Design review of a nanobody against a PqqD family protein

Target, a PqqD family protein from Lachnospiraceae: METCRRVKIAVRRHVMYKRRERPYQKIKNDTRTLVLAGDQKSIIILNETAFVIWETCDGLNLRELVKKILELYKLPEEEYQATIENDCQNILTYLAENGLIKEYH

Starting nanobody (VHH, 117 residues): QVQLVESGGGLVQPGGSLRLSCAASRSSFLFNDVGWYRQAPGKERESVASHYSITKTKYADSVKGRFTISRDNAKNTVYLQMNSLKPEDTAVYYCTTRGFFEEDPSWGQGTQVTVSS

Backbone model:
Amino acid sequence: METCRRVKIAVRRHVMYKRRERPYQKIKNDTRTLVLAGDQKSIIILNETAFVIWETCDGLNLRELVKKILELYKLPEEEYQATIENDCQNILTYLAENGLIKEYH
Amino acid sequence: QVQLVESGGGLVQPGGSLRLSCAASRSSFLFNDVGWYRQAPGKERESVASHYSITKTKYADSVKGRFTISRDNAKNTVYLQMNSLKPEDTAVYYCTTRGFFEEDPSWGQGTQVTVSS
């Protein structure tokens, strides 16, 4: 039991995120941002929360990012930690797939 | 896969109040942008209220001061409190959610609000 849980946690602990600079423009009269993806052809859309995660994740692992997001939005850890962790991971996966961040160890 | 279920619509007299609810079946609203749209007969759908960036809200000018969007993240539910209702508010009201990267929102089935004497 503990060994399986440790293996999953250890894999996530070793993944760090490096923010990559990409041209972006906030949509006029909108809350969303257009970003030129790493292929330099595709345009992706980030909502404000996804954009904050992109700005914040540099040099962090997932646990450190989740802690910062909890603090930024003043959310109680006991109630929100698991939900934020899951959503952050989904966002980071998408950002990596589109060349907005790079994962490293 | 998000499924959205609206409730709380009905018939009300001018000056009355209604509270709409929208529950998500499977996924958190926390990082999503959520909102309410409405469509009156013969008119285009229009945004009524949005809740975004966890804490921010935006309203159509026609409803400011009368309508309030809120959400209960623990219940994955968003609300629209509608006060001082006018006949012009008669429409089908749709709950929406838009994921972190999505161009188009997901829509509920809609709930009818009718304001009439």
């Amino acid at each position: 039991m503990e060994t399986c849980r440790r293996v999953k946690i250890a894999v996530r602990r070793h993944v760090m995120y490096k923010r990559r600079e990409r041209p972006y423009q906030k949509i006029k009269n909108d809350t969303r941002t257009l970003v030129l993806a790493g292929d330099q052809k595709s345009i992706i859309i980030l909502n404000e929360t996804a954009f904050v995660i992109w700005e914040t994740c540099d040099g962090l692992n997932l646990r450190e990012l989740v802690k910062k997001i909890l603090e930024l939005y003043k959310l109680p850890e006991e109630e929100y930690q698991a939900t934020i962790e899951n959503d952050c991971q989904n966002i980071l996966t998408y950002l990596a797939e589109n060349g907005l961040i790079k994962e490293y160890h | 896969q998000v499924q959205l279920v609206e409730s709380g619509g009905g018939l009300v007299q001018p000056g009355g109040s209604l509270r709409l609810s929208c529950a998500a079946s499977r996924s958190s609203f926390l990082f999503n942008d959520v909102g309410w749209y409405r469509q009156a007969p013969g008119k285009e759908r229009e945004s009524v209220a949005s809740h975004y960036s966890i804490t921010k809200t935006k309203y159509a000018d026609s409803v400011k001061g009368r309508f309030t969007i809120s959400r209960d993240n623990a219940k994955n539910t968003v609300y629209l409190q509608m006060n001082s209702l006018k006949p012009e508010d008669t429409a089908v009201y749709y709950c929406t959610t838009r994921g972190f990267f999505e161009e188009d929102p997901s829509w509920g089935q809609g709930t009818q609000v009718t304001v009439s004497s």

The site was mostly helical. It took in target E48, T49, A50 and I53, then I69 and Y73, and a run of Y80, T83, I84, D87, C88, N90, I91 and Y94. Strand residues I45 and L46 and loop residues T31, R32, N47 and L75 completed it. In the starting design, the nanobody's CDR1 lay near target I84 and D87, CDR2 near E48 and Y73, and CDR3 across R32, the strand, I91 and Y94.

The structures were computed, so every effect on binding described here is a prediction and not a measurement. Residues are numbered sequentially along each chain, with no antibody numbering scheme. All mutations were in the nanobody, and each mutant was made from and compared with the parent, meaning the best design up to that point.

Mutant 1. I54V shortened a CDR2 side chain that rested against target Y73. Predicted binding was stronger, and this design became the parent. The valine still lay against Y73, so a nonpolar contact with the ring survived the loss of a carbon. The contacts did not explain the gain.

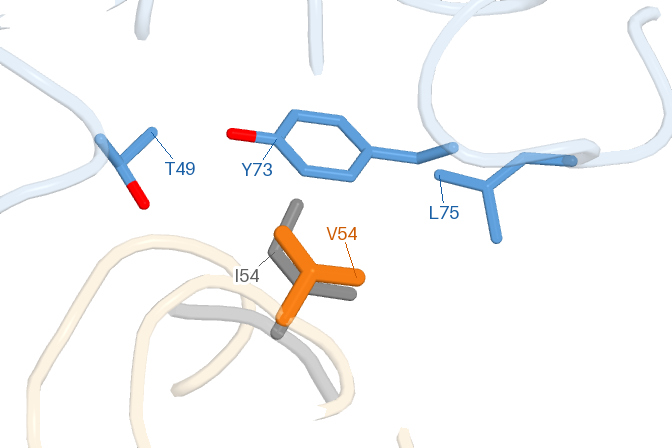
I54V near target T49, Y73 and L75, with the old side chain in gray, the new one in orange and the target's residues in blue. These views use one predicted model apiece and draw its polar contacts as dashes; the text follows the consensus of the predictions, so the two can differ.

Mutant 2. F100Q put a polar amide in CDR3, where the phenylalanine touched target D87 and I91 and made a backbone-to-backbone hydrogen bond with N47. The mutation weakened predicted binding and was dropped. Q100 hydrogen-bonded to the backbone of target I45 and N47 and lay against A50, but it no longer reached D87 or I91. Nanobody S53 also lost its hydrogen bond to target E48. The new polar bonds probably could not make up for uncovering the hydrophobic side chain of I91.

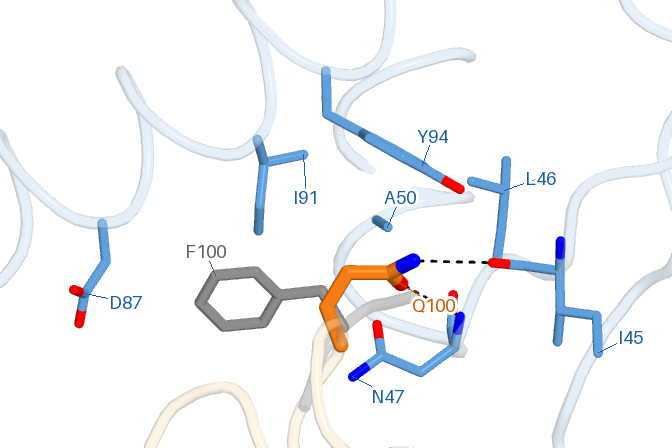
F100Q with target I45, N47, A50, D87 and I91.

Mutant 3. S53V/V54E changed neighboring CDR2 residues. S53 had hydrogen-bonded to target E48, and V54 had leaned on Y73. Predicted binding was much weaker, so the parent stayed. Both new side chains touched Y73, and position 53 lost its hold on E48. Valine has no hydroxyl to offer a carboxylate, and E54 brought a negative charge close to an already acidic residue. Either mutation could have been responsible.

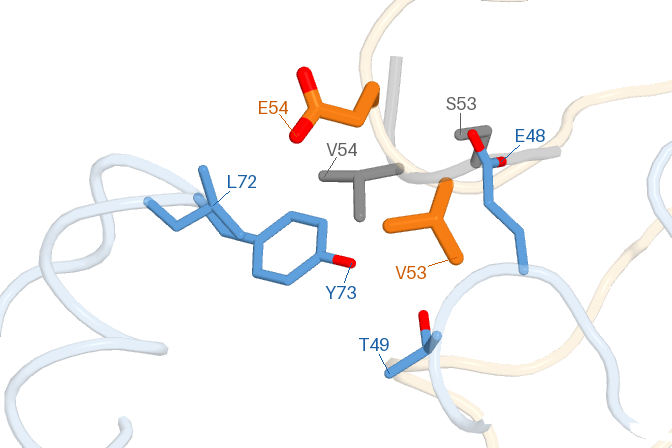
S53V/V54E with target E48, T49, L72 and Y73, the old binder laid onto the new pose.

Mutant 4. F101Y/P105I added a hydroxyl to a CDR3 ring that touched target L46, I91 and Y94, and replaced a proline that had no lasting contact with the target. Predicted binding was essentially unchanged, and neither mutation was kept. Y101 retained only Y94, while I105 stayed clear of the interface. Nanobody S28 picked up a hydrogen bond to target D87. The contacts from position 101 to L46 and I91 appeared dispensable, although gains elsewhere could have masked a cost.

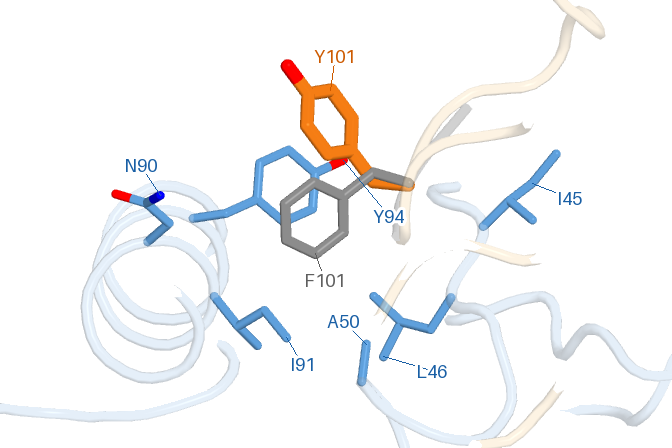
F101Y with target L46, I91 and Y94.

Mutant 5. Y52G removed a CDR2 ring that lay against target T31 and E48. The result was much weaker predicted binding, and the mutation was discarded. Glycine hardly reached either residue, and the adjacent S53 lost its contact with E48, hydrogen bond included. The tyrosine probably both covered this patch and held the loop where S53 could work. Glycine's extra backbone freedom may have added to the cost.

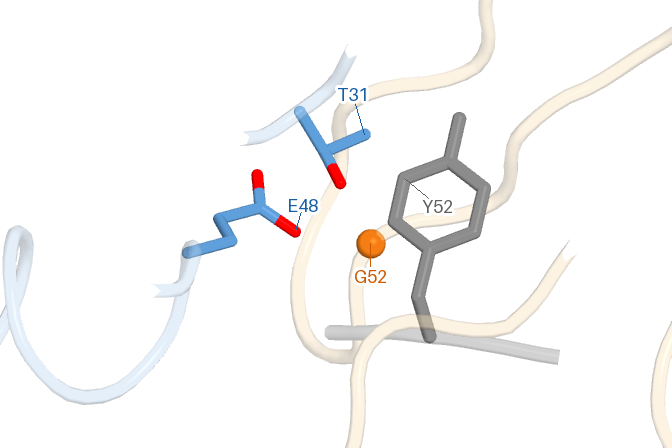
Y52G with target T31 and E48.

Mutant 6. F101N/E103R replaced the CDR3 ring that touched target L46, I91 and Y94, and reversed the charge of a glutamate that lay on I45 and bonded to R32 through its backbone. Predicted binding came out stronger, and both mutations passed into the new parent. N101 touched only Y94, and R103 hydrogen-bonded to the backbone of target I43. Nanobody F100 left D87 and gained A50, while S28 bonded to D87. A smaller residue at 101 may have let F100 settle better, but this mutant alone could not divide the credit between the mutations.

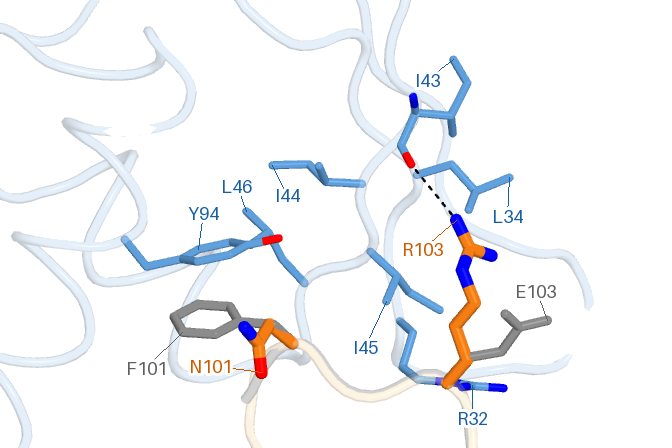
F101N/E103R with target R32, I43, I45, L46 and Y94.

Mutant 7. F31H altered a deeply engaged CDR1 residue. The phenylalanine sat in a pocket lined by target T49, I69, Y73, I84, D87, C88 and I91, with its backbone bonded to N47. With histidine, predicted binding was weaker, and F31 was retained. H31 only grazed N47, D87 and N90, and the backbone bond was gone, though nanobody D33 now bonded to N47. The polar imidazole seemingly suited the largely hydrophobic pocket poorly and gained little outside it.

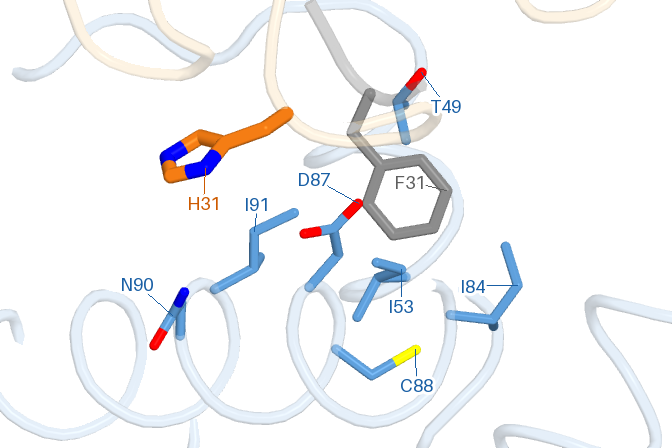
F31H with target T49, I84, D87, N90 and I91.

Mutant 8. F31Y/R98Y added a hydroxyl to the same pocket residue and replaced a CDR3 arginine that lay against target R32, like charge beside like charge. Predicted binding was far weaker, and the pair was rejected. Y31 kept the backbone bond to N47 but otherwise touched only D87 and I91, which suggested that the pocket had no place for a hydroxyl. Y98 made little contact with R32. Any relief of charge repulsion was evidently outweighed, but the share of each mutation was unresolved.

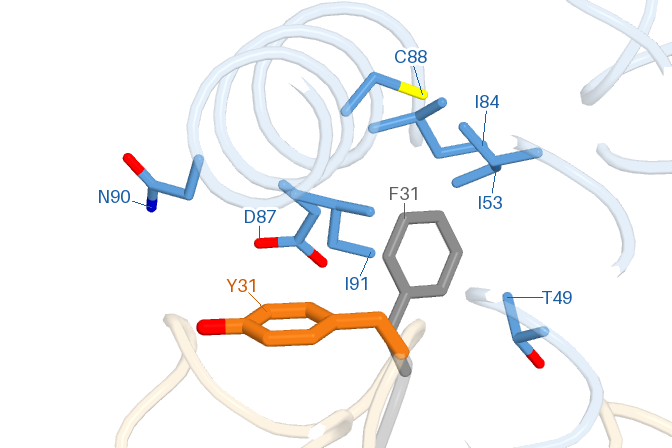
F31Y with target T49, I53, I84, D87 and I91.

Mutant 9. F31R put a long, positively charged side chain in place of the ring that filled the pocket between target T49, I84 and I91. Predicted binding stayed about level, and the parent was unchanged. R31 gave up the hydrophobic lining, lay against D87 and N90, and formed a salt bridge with D87. Its backbone bonded to both N47 and D87. These polar interactions at the rim plausibly repaid the lost burial, which histidine had been unable to do.

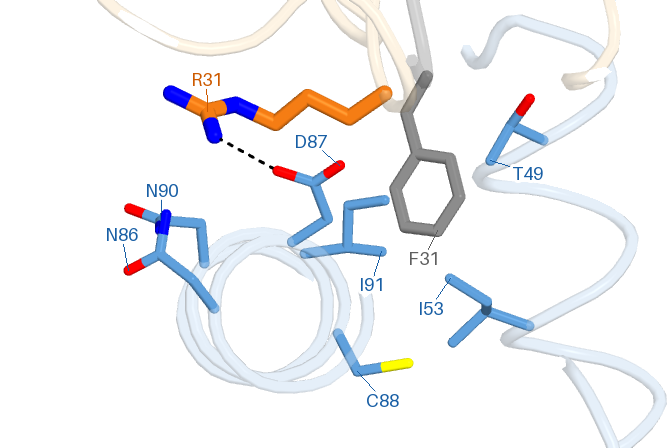
F31R with target T49, D87, N90 and I91.

Mutant 10. L30V trimmed a CDR1 residue that touched target L75 and I84. It made no clear difference to predicted binding and was not carried forward. V30 kept I84 and lost L75. The longer reach apparently mattered little, and a smaller aliphatic side chain was enough here.

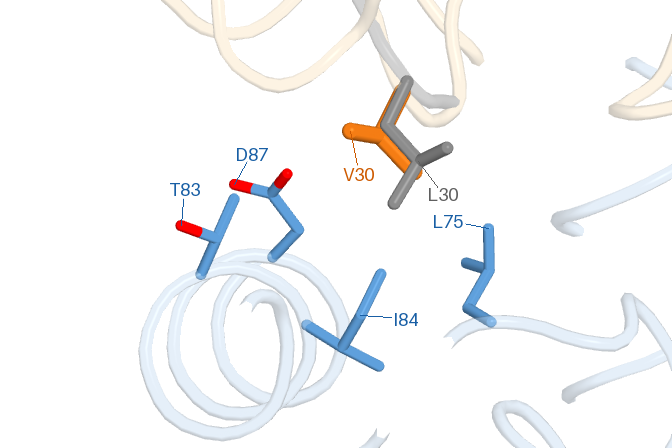
L30V with target L75, T83, I84 and D87.

Mutant 11. F31M/F100Y changed the pocket phenylalanine of CDR1 together with the CDR3 ring that now covered target A50, I91 and Y94. Predicted binding became much weaker, and both phenylalanines stayed. M31 kept much of the pocket but lost I69 and C88, and nanobody S28 lost its bond to D87. Y100 had the same partners as F100, and both backbone bonds to N47 survived. Flexible methionine may have filled the pocket less well, or the added hydroxyl may have been costly on a nonpolar surface; the two effects could not be separated.

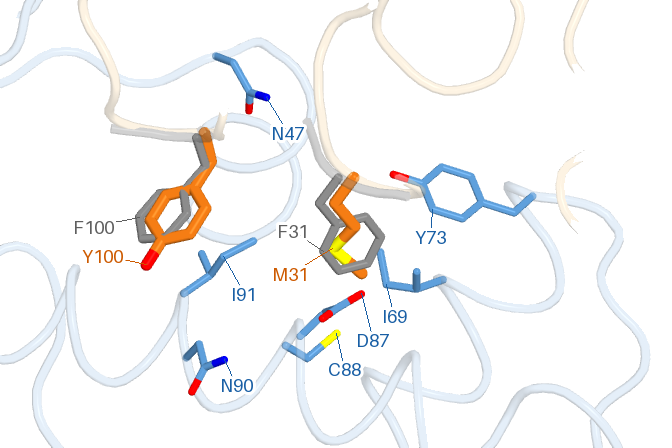
F31M/F100Y with target N47, I69, Y73, C88 and I91.

Mutant 12. S28R/R103N replaced a CDR1 serine bonded to target D87 and the CDR3 arginine bonded to the backbone of I43. The parent was retained, as predicted binding was about the same. R28 formed a salt bridge with D87 and touched T83. N103 lay on I45 and bonded to R32 through its backbone. Each position seemed to have traded one polar interaction for another of similar worth, although opposing effects could also have cancelled.

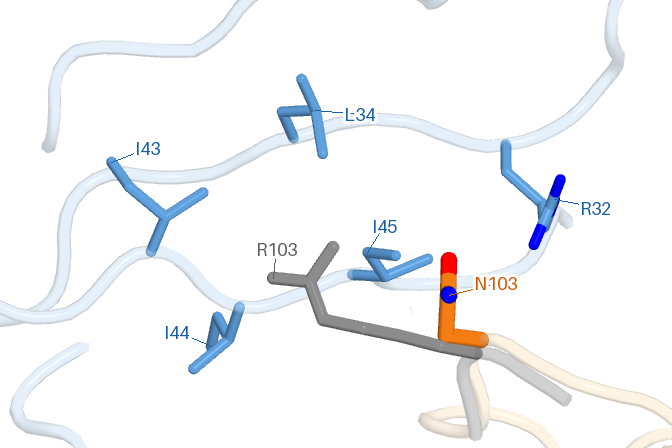
R103N with target R32, I43 and I45.

Mutant 13. R103E restored the starting glutamate in place of the arginine that bonded to the backbone of target I43. Predicted binding was little changed, and R103 remained in the parent. E103 regained its backbone bond to R32, an interaction that needs no particular side chain. Since even a charge reversal was neutral here, the gain in mutant 6 most likely came from F101N.

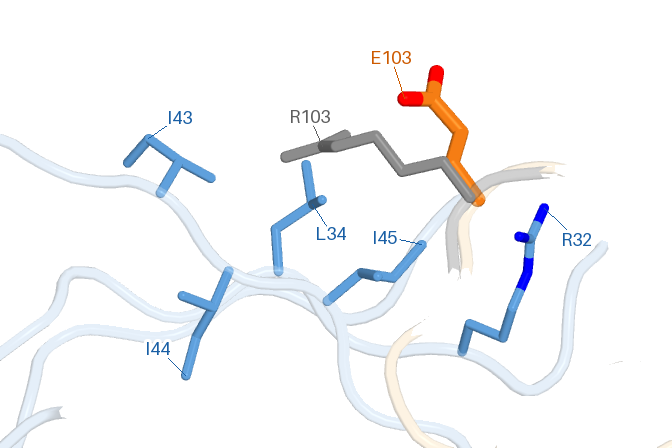
R103E with target R32, I43 and I45.

Mutant 14. F100H exchanged the ring on target A50, I91 and Y94 for a smaller, polar one. Predicted binding was far weaker, and the mutation was set aside. H100 kept all the same partners, including the backbone bond with N47, so the contacts did not account for the loss. A likely cause was the cost of burying imidazole nitrogens against a nonpolar surface. That reading also fitted the glutamine and tyrosine mutants at this position.

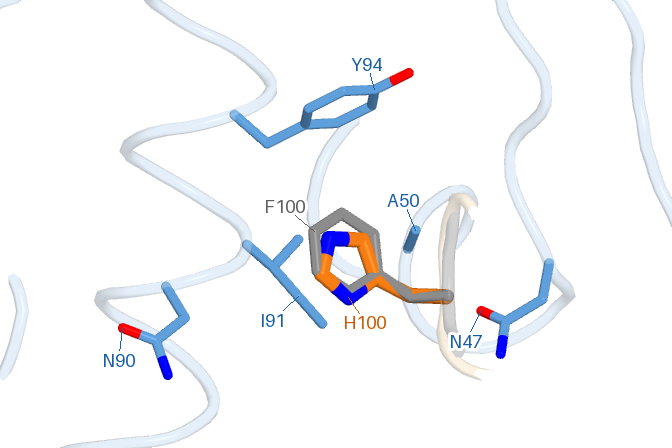
F100H with target N47, A50, I91 and Y94.

Mutant 15. V54F/K56R enlarged the CDR2 residue on target Y73 and replaced the lysine that formed a salt bridge with E48. Predicted binding neither rose nor fell appreciably, and the parent stood. F54 still touched Y73, and R56 preserved the salt bridge. Either basic residue seemed able to serve E48, and the extra bulk at 54 brought no evident benefit in this pairing.

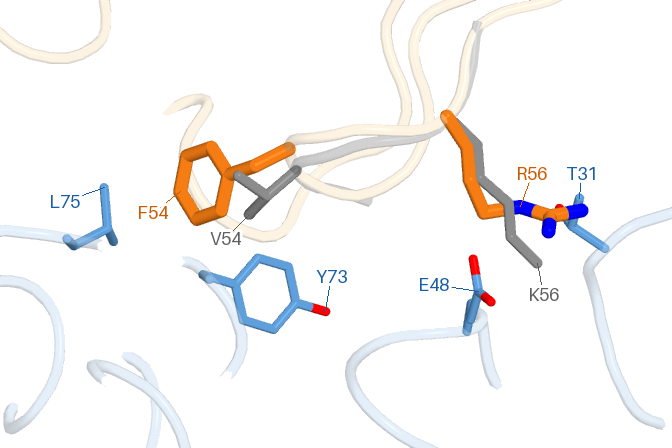
V54F/K56R with target T31, E48, Y73 and L75.

Mutant 16. N32S/V54L shortened a CDR1 residue that only brushed target N47 and lengthened the CDR2 residue on Y73. The pair gave stronger predicted binding and became the parent. L54 reached T49 as well as Y73, while S32 had no persistent target contact. CDR1 also adjusted: nanobody L30 met target D87 and bonded to it through its backbone, S28 moved its hydrogen bond from D87 to N90, and F31 lost I69. Leucine's reach or a better seated CDR1 could have helped, but neither mutation was tested alone.

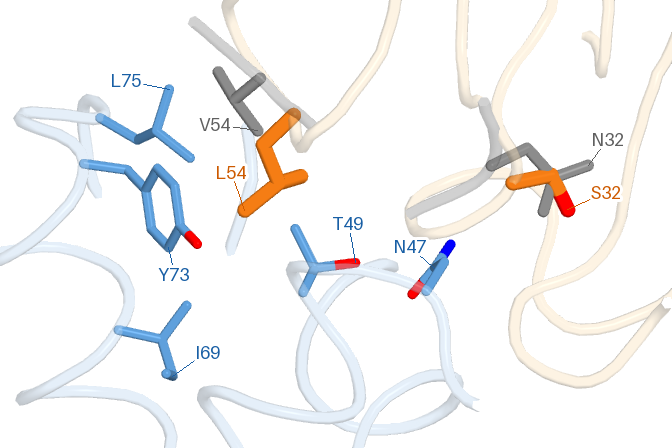
N32S/V54L with target N47, T49, I69 and Y73.

Mutant 17. L54F/F100M replaced the leucine on target T49 and Y73 and the ring on A50, I91 and Y94. Much weaker predicted binding followed, and neither mutation was adopted. The nanobody sat differently on the target, with F54 against E48, L72 and Y73. M100 kept the N47 backbone bond, A50 and I91, but touched D87 instead of Y94. Nanobody S28 and L30 lost their hydrogen bonds to N90 and D87. Because F54 had been tolerated in mutant 15, losing the ring at 100 was the likelier cause, though the backgrounds differed.

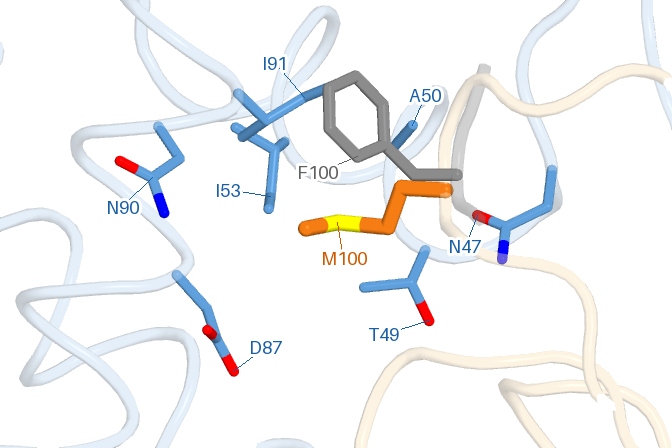
F100M with target N47, A50, D87 and I91.

Mutant 18. N101F returned the starting phenylalanine to a CDR3 position where asparagine touched only target Y94. Predicted binding was much weaker, so N101 was kept. F101 recovered L46 and I91 alongside Y94, but its neighbor F100 lost A50 and Y94 and moved back toward D87. The adjacent rings probably competed for the same surface, with the larger residue at 101 displacing F100 from its better seat. This supported F101N as the useful mutation in mutant 6.

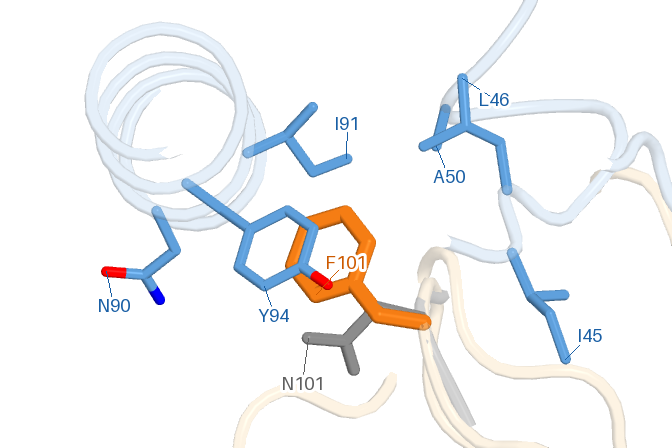
N101F with target L46, A50, I91 and Y94.

The best design overall was mutant 16, which carried N32S/I54L/F101N/E103R relative to the start. Its predicted binding was much stronger than that of the starting nanobody, and its interface was modelled with confidence.

Final nanobody: QVQLVESGGGLVQPGGSLRLSCAASRSSFLFSDVGWYRQAPGKERESVASHYSLTKTKYADSVKGRFTISRDNAKNTVYLQMNSLKPEDTAVYYCTTRGFNERDPSWGQGTQVTVSS

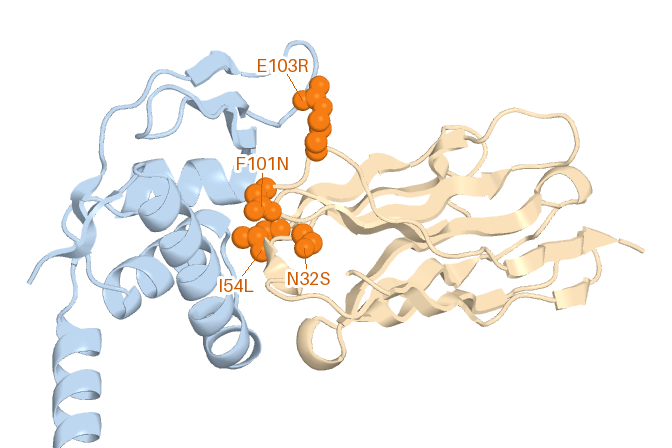
The whole final complex, with the target in pale blue, the binder in pale orange and the side chains that differ from the start as orange spheres.

The predictions favored an interface built on nanobody F31 and F100, both bonded through their backbones to target N47. In the final design F31 filled the pocket of target T49, I53, I84, C88 and I91, and F100 covered A50, I91 and Y94. Position 100 did best as phenylalanine: glutamine and histidine weakened predicted binding alone, and tyrosine and methionine appeared only in much weaker double mutants. At 31, only arginine matched phenylalanine, apparently by pairing with target D87. Beside F100, the models preferred a small polar asparagine at 101 to another ring, even though the ring touched more of the target.

In CDR2, the predictions favored the ring of Y52 against target T31, with the hydroxyl of S53 and a basic residue at 56 facing E48. Position 54 suited a nonpolar side chain on Y73, with leucine, accompanied by S32, in the best design. Position 30 accepted leucine or valine, and 103 accepted either charge. The changes to avoid, on these predictions, were polar rings at 31 or 100, phenylalanine at 101, glycine at 52, and the S53V/V54E pair beside target E48.